Scientist: The target is the addiction module toxin RelE from unclassified Candidatus Aminicenantes: MAYSLIWNEGVLKDLKSLDHKTARSLVDSVKSRLAGDPLGLGKPLKGIFKGLYRYRHGDYRVIFALDRADKKVIILYIRHRSEAYRER

The starting binder is a nanobody: EVKLVESGGGLVQPGGSLRLSCAASGSDISDYFMGWYRQTPGKQRDLVADILVTGLTFYGDSVKGRFTISRDNTKNTVYLQMNSLKPEDTAVYYCYGREAGSPDYWGQGTQVTVSS

The predicted pose of the binder on its target:
């Protein structure tokens, strides 16, 4: 059973900064795959980001929150893998 | 399954404007990736404009600032407003639609000719 997607306003700005092919492919993957299995495809984050999850798509990480009660996936950030390693 | 039919093409002078329409039937396109590509003989199709399921729009470099893609879900239709047309915009314009994870749907194309 697929979760509904909420695209937070900040992530829309992240998407706009990507080239068209990358942005399209990432949105396609989130909607067609992640929304259907967020617990299986998401990896929990640790530290100061505890409570959030990441979903890998190519060189990018999609950071999301999960509302299991209302079956919502809240897409918060898109980060390049090099940026993700810098966040401590 | 969706069927896409383009209209609004024609002959126009440089500097002029045209509005292309892509009427969809068979499925509601409100949750589709929709867009426009164009092609000239002997060349590959080039991106003109794409509107993602998020509502974000992307444009080919040569049309930025001159073309605007929009959608009207009440009419199940996507538009391409083309302003400040140039001879190099001459091409067959194809409407495109896709649900996430599904195959592409294409219209049959509409000719736009920009010439004095």
């Amino acid at each position: 059973m697929a979760y509904s997607l909420i695209w937070n306003e900040g992530v829309l700005k992240d998407l706009k900064s990507l080239d068209h092919k990358t942005a399209r492919s990432l949105v396609d993957s989130v909607k067609s795959r992640l929304a259907g299995d967020p617990l299986g495809l998401g990896k929990p984050l640790k530290g100061i980001f505890k409570g959030l999850y990441r979903y890998r798509h190519g060189d990018y990480r999609v950071i999301f929150a999960l509302d299991r009660a209302d079956k919502k996936v809240i897409i918060l950030y898109i980060r390049h893998r090099s940026e993700a390693y810098r966040e401590r | 399954e969706v069927k896409l039919v383009e209209s609004g093409g024609g002959l126009v002078q440089p500097g002029g404007s045209l509005r292309l329409s892509c009427a969809a039937s068979g499925s509601d396109i409100s949750d589709y990736f929709m867009g426009w590509y164009r092609q000239t003989p002997g060349k590959q199709r080039d991106l003109v404009a794409d509107i993602l399921v998020t509502g974000l729009t992307f444009y080919g470099d040569s049309v930025k600032g001159r073309f605007t893609i929009s959608r009207d879900n009440t009419k199940n239709t996507v538009y391409l407003q083309m302003n400040s047309l140039k001879p190099e915009d001459t091409a067959v314009y194809y409407c495109y639609g896709r649900e996430a994870g599904s195959p592409d749907y294409w219209g049959q194309g509409t000719q736009v000719t920009v010439s004095s």

Where do they meet?

Colleague: Mainly along a helical face of the target, with hydrophobic L12, L15, A23 and V27, polar H20, charged K16, R24, D28 and K31, and W7 on a nearby strand. Numbering is sequential along each chain, not an antibody scheme. All structures and outcomes here are computed, not measured.

Scientist: Take the binder's CDR3 replacements R98→D and A100→W. R98 pairs with target D28 but lies near positive R24, while A100 rests against D28, K31 and S32. Is the mutant predicted to be less sticky?

Colleague: Yes, less sticky, with no reliable pose. Aspartate might repel D28, or tryptophan might be too bulky.

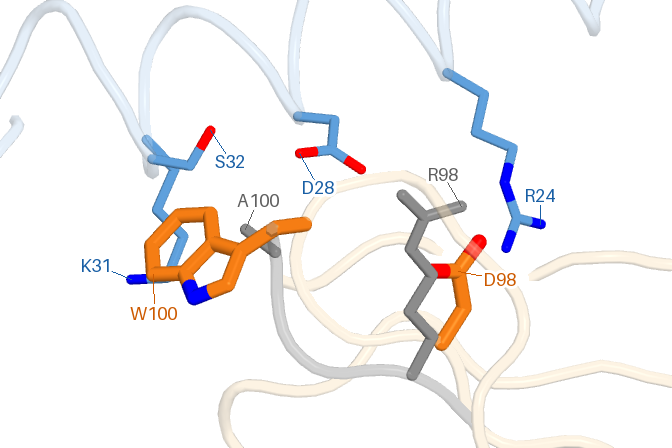
R98→D and A100→W laid onto the earlier pose near R24, D28, K31 and S32, with old side chains gray, new ones orange and target residues blue. In every panel, a dashed line is a polar contact in that particular model; a bond that most other predictions lack is treated as absent in the text.

Scientist: In CDR2, T54 touches target W7, L12 and V27, while CDR3's D104 has no steady partner. Is T54→P with D104→E a predicted gain, loss or neutral?

Colleague: A large gain, making this the running best. P54 only grazes L12, and E104 has no steady contact. Binder V53 shifts from K31 to W7, and D31 trades its K31 salt bridge for a backbone hydrogen bond. Proline may stiffen the loop favorably, though neither replacement is isolated.

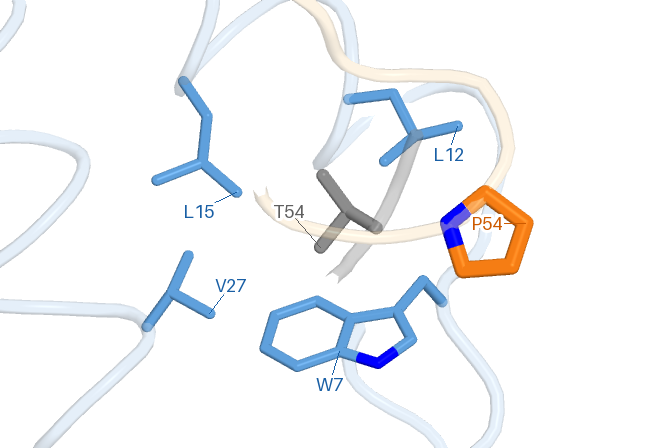
T54→P beside target W7, L12, L15 and V27.

Scientist: Binder D31 and G101 make backbone hydrogen bonds to target K31 and D28, respectively. Do D31→E and G101→H make binding less effective?

Colleague: Yes, far less in the prediction, and the pose is uncertain. Histidine may not fit where glycine approaches the helix, but glutamate could also contribute.

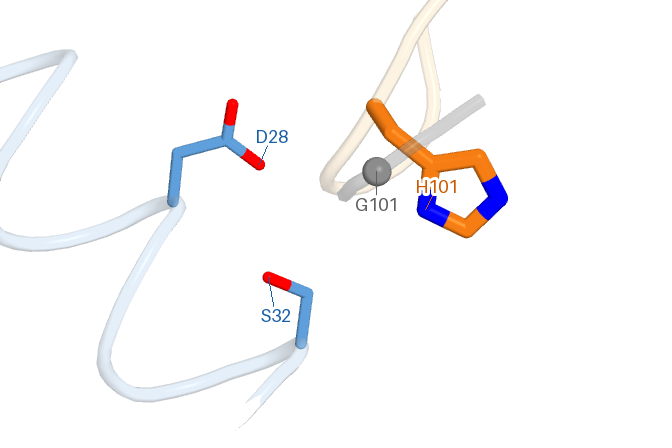
G101→H near target D28 and S32.

Scientist: Binder F58 lies against target H20 and A23. What is expected of F58→Y?

Colleague: Likely much weaker binding than the running best. Tyrosine keeps those contacts and hydrogen-bonds to L15's backbone, but binder T57 loses its backbone bond to K16. Accommodating the hydroxyl may displace the strand.

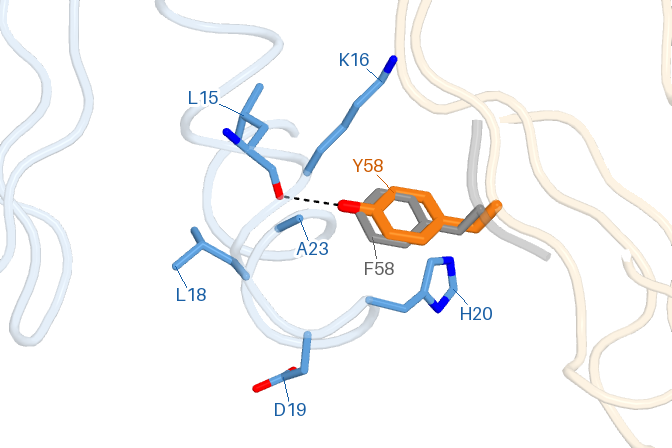
F58→Y among target L15, K16, L18, D19, H20 and A23.

Scientist: Binder L52 touches target A23 and R24, and L56 touches L15 and K16. Do L52→V and L56→N reduce predicted stickiness?

Colleague: Yes, greatly, and no dependable pose emerges. Polar asparagine may be a poor cover for L15, though this pair cannot assign blame.

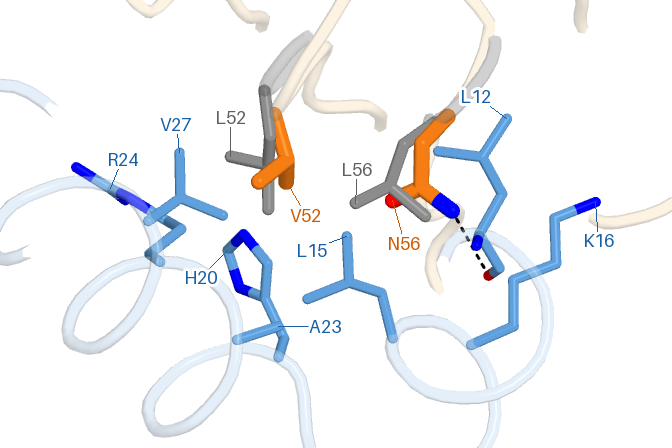
L52→V and L56→N with target L12, L15, K16, H20, A23, R24 and V27.

Scientist: Binder R98 still pairs with target D28 next to R24. How would you label R98→Q?

Colleague: A predicted gain, and the new running best. Q98 gives up the salt bridge but hydrogen-bonds to R24, and binder D31 regains its bridge to K31. A neutral amide probably turns repulsion between arginines into attraction.

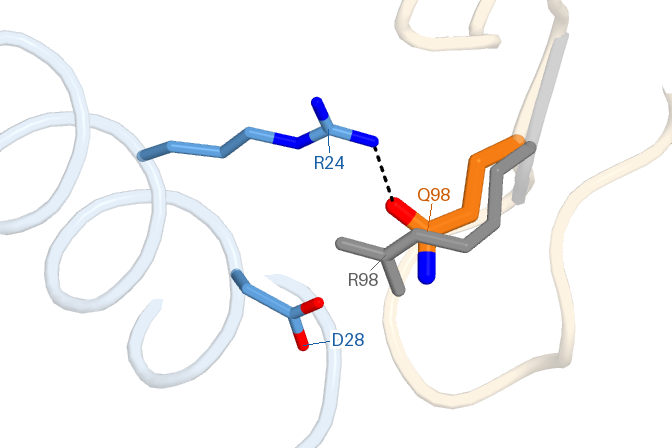
R98→Q beside target R24 and D28.

Scientist: Binder D31 now holds target K31 by both charge and backbone, and V53 touches W7. Is the mutant with D31→Q and V53→W less effective?

Colleague: Yes, its modelled binding is far weaker. Q31 keeps only the backbone bond. W53 reaches W7, L12, L15 and V27, but binder L52 leaves A23. Lost charge pairing or a ring wedging the loop away could be responsible.

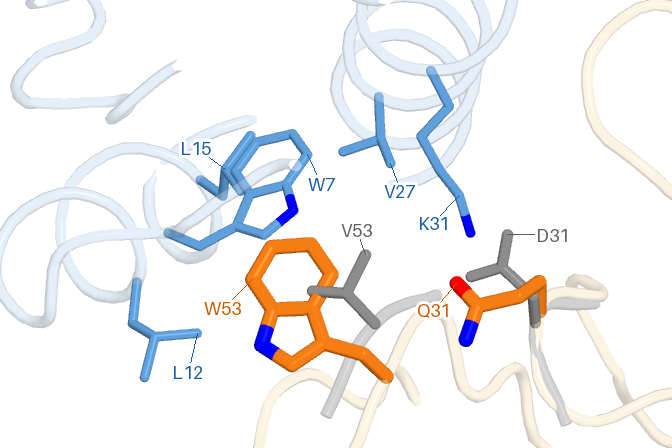
D31→Q and V53→W with target W7, L12, L15, V27 and K31.

Scientist: Binder F58 now contacts target K16, H20 and A23, and G101 bonds to D28. What is the outlook for F58→M with G101→Y?

Colleague: Binding is likely severely impaired, with no trustworthy pose. Methionine lacks a flat ring to lay against H20, and tyrosine may crowd D28.

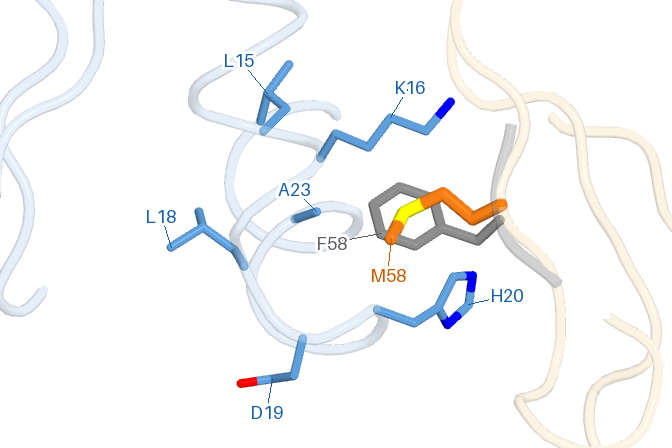
F58→M near target L15, K16, L18, D19, H20 and A23.

Scientist: L52→R and F58→W alter the binder residues covering target K16, H20, A23 and R24. Less sticky?

Colleague: Yes, much less by prediction, and the placement is unresolved. Arginine would bring positive charge near R24, while tryptophan may overfill phenylalanine's space.

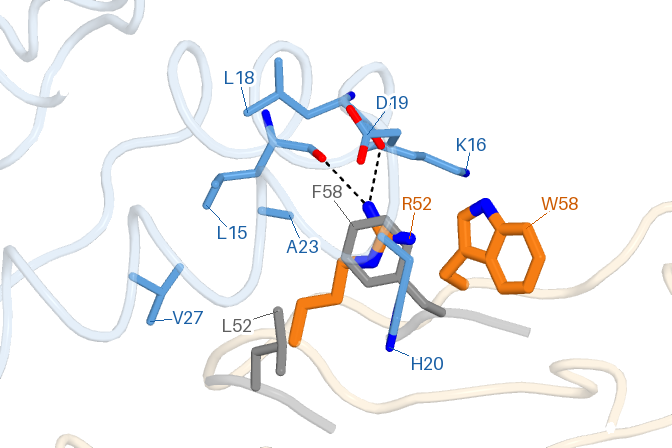
L52→R and F58→W with target L15, K16, L18, D19, H20, A23 and V27.

Scientist: Consider L52→V alone, where the binder's leucine touches target A23 and R24. Gain, loss or neutral?

Colleague: Neutral in the prediction, so the running best stays. V52 and V53 both reach V27, while a salt bridge that binder E104 makes with R24 in the running best disappears. These shifts may cancel, and they point to L56→N as the likelier problem in the earlier pair.

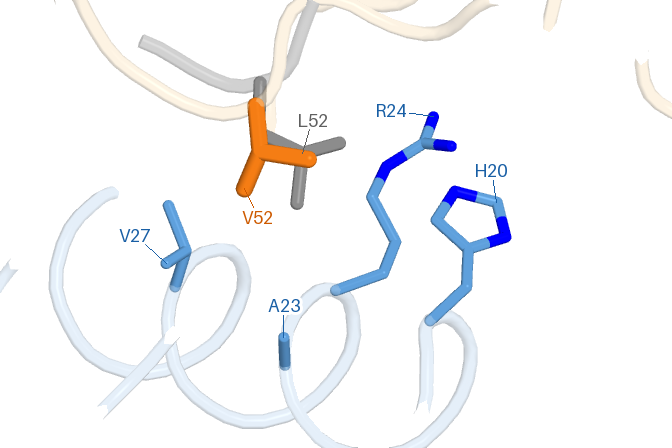
L52→V beside target H20, A23, R24 and V27.

Scientist: In CDR1, F33 spans target R24, V27, D28 and K31, and binder E104 pairs with R24. Do F33→W and E104→Q make the nanobody less effective?

Colleague: Yes, predicted binding falls sharply, without a convincing pose. Since losing E104's bridge was just tolerated, I suspect the larger ring, though it isn't isolated.

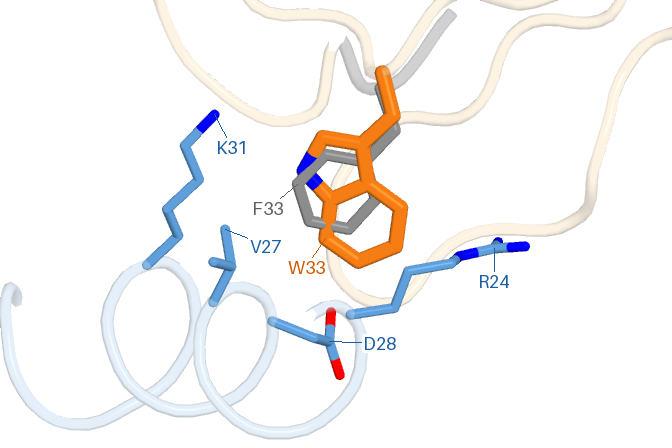
F33→W against target R24, V27, D28 and K31.

Scientist: What should we expect from F58→N with G101→H, changing the binder's ring on target K16, H20 and A23 and its glycine at D28?

Colleague: Likely far poorer binding, with the pose in doubt. Asparagine would cover less surface, and histidine again adds bulk where room may be scarce.

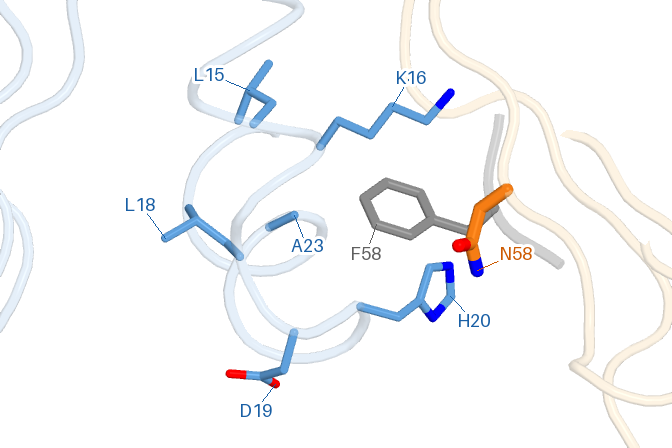
F58→N near target L15, K16, L18, D19, H20 and A23.

Scientist: Binder G55 just brushes target L12, and F58 contacts K16, H20 and A23. Does G55→V with F58→Y lower stickiness?

Colleague: Yes, a large drop is predicted. V55 settles against L12, and Y58 again bonds to L15's backbone, but the binder's D31 and E104 salt bridges vanish. Tyrosine was already costly alone, so valine's effect is unclear.

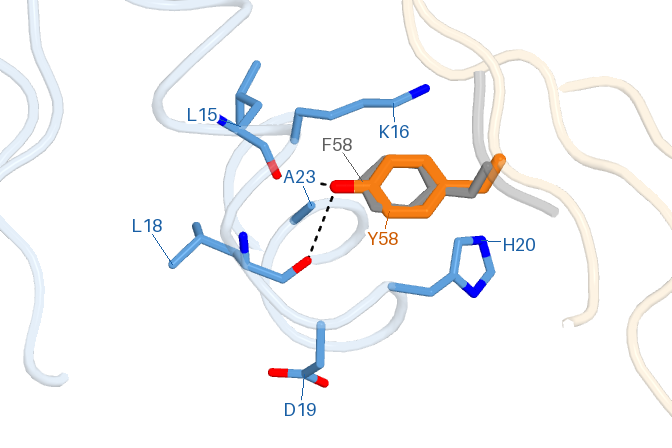
F58→Y with target L15, K16, L18, D19, H20 and A23.

Scientist: Binder L52 sits on target A23 and R24, and T57 only skims K16. Which label fits L52→V with T57→A?

Colleague: A predicted gain, so this becomes the running best. V52 meets V27, V53 adds L15 and V27, and A57 has no steady contact. The D31 and E104 salt bridges go. As L52→V alone was neutral, T57→A appears to help, at least alongside it, perhaps by letting CDR2 settle onto the hydrophobic patch.

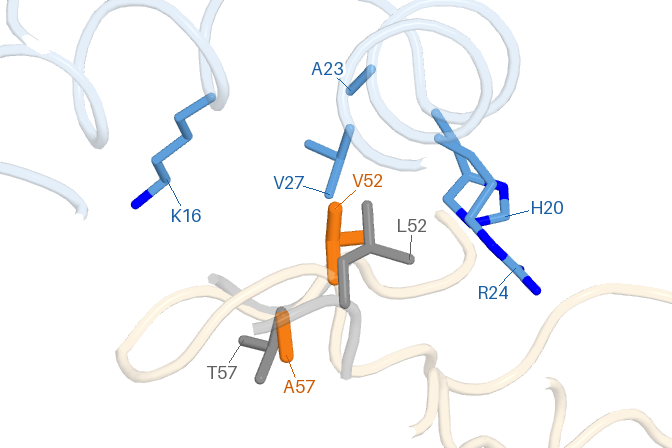
L52→V and T57→A with target K16, H20, A23, R24 and V27.

Scientist: Binder F33 covers target R24, V27 and D28, and G101 bonds to D28. Do F33→L and G101→A reduce effectiveness?

Colleague: Yes, computed binding is much weaker. A101 keeps the backbone bond, but L33 touches only R24. Binder D50 loses its R24 salt bridge and A100 leaves D28, although E104's bridge returns. Leucine probably underfills the interface center, and alanine may contribute.

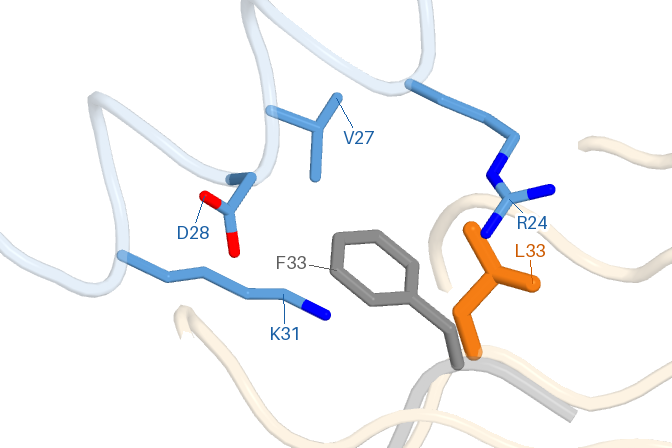
F33→L beside target R24, V27, D28 and K31.

Scientist: Binder V53 nestles against target W7, L15 and V27. What is the forecast for V53→Y?

Colleague: Likely weaker than the running best. Y53 trades V27 for L12, while binder V52 gains R24 and L56 gains L12. Despite those additions, a large ring seems to fit this patch less well, as the tryptophan mutant also hinted.

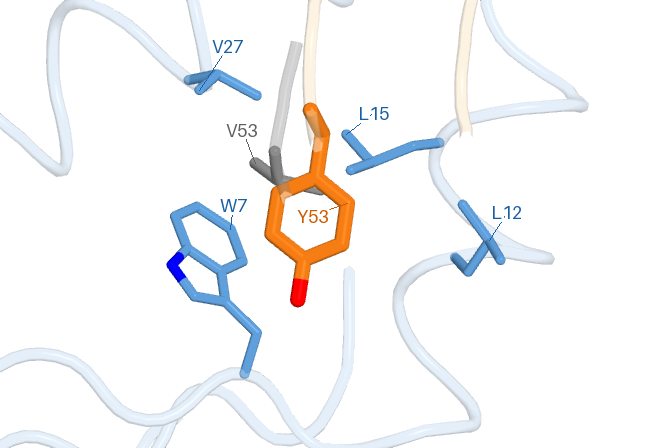
V53→Y among target W7, L12, L15 and V27.

Scientist: Which design is best overall?

Colleague: The one carrying L52→V, T54→P, T57→A, R98→Q and D104→E, predicted to bind far better than the start, with a confidently modelled interface: EVKLVESGGGLVQPGGSLRLSCAASGSDISDYFMGWYRQTPGKQRDLVADIVVPGLAFYGDSVKGRFTISRDNTKNTVYLQMNSLKPEDTAVYYCYGQEAGSPEYWGQGTQVTVSS

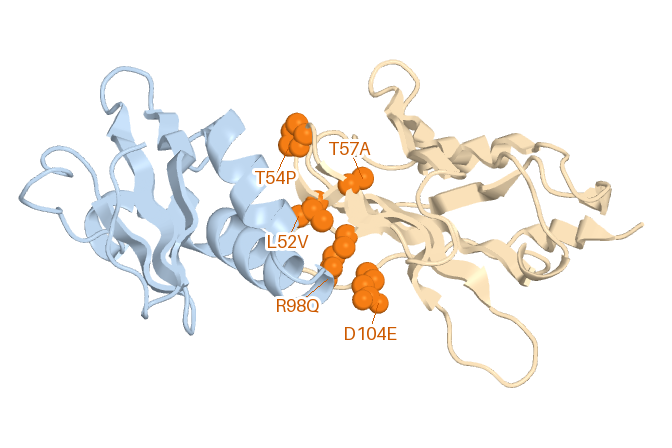
The final complex, with the target pale blue, the binder pale orange and side chains that differ from the start as orange spheres.

Scientist: So what does this target want from a binder?

Colleague: The predictions favor phenylalanine at binder position 33, across R24, V27 and D28, and at 58, against H20 and A23. They favor aliphatic residues at 52, 53 and 56 over the W7, L15 and V27 patch, supported by proline at 54 and alanine at 57.

Target R24 suits acidic or neutral hydrogen-bonding partners, here D50, Y96 and Q98. D50 and framework L47 also engage H20, though neither is varied. Near D28 and K31, the predictions favor keeping small A100 and G101 and the backbone bond from D31, although that evidence comes from paired replacements.

They disfavor positive charge beside R24, large rings at 53, 100 or 101, a polar residue at 56, and even an added hydroxyl at 58.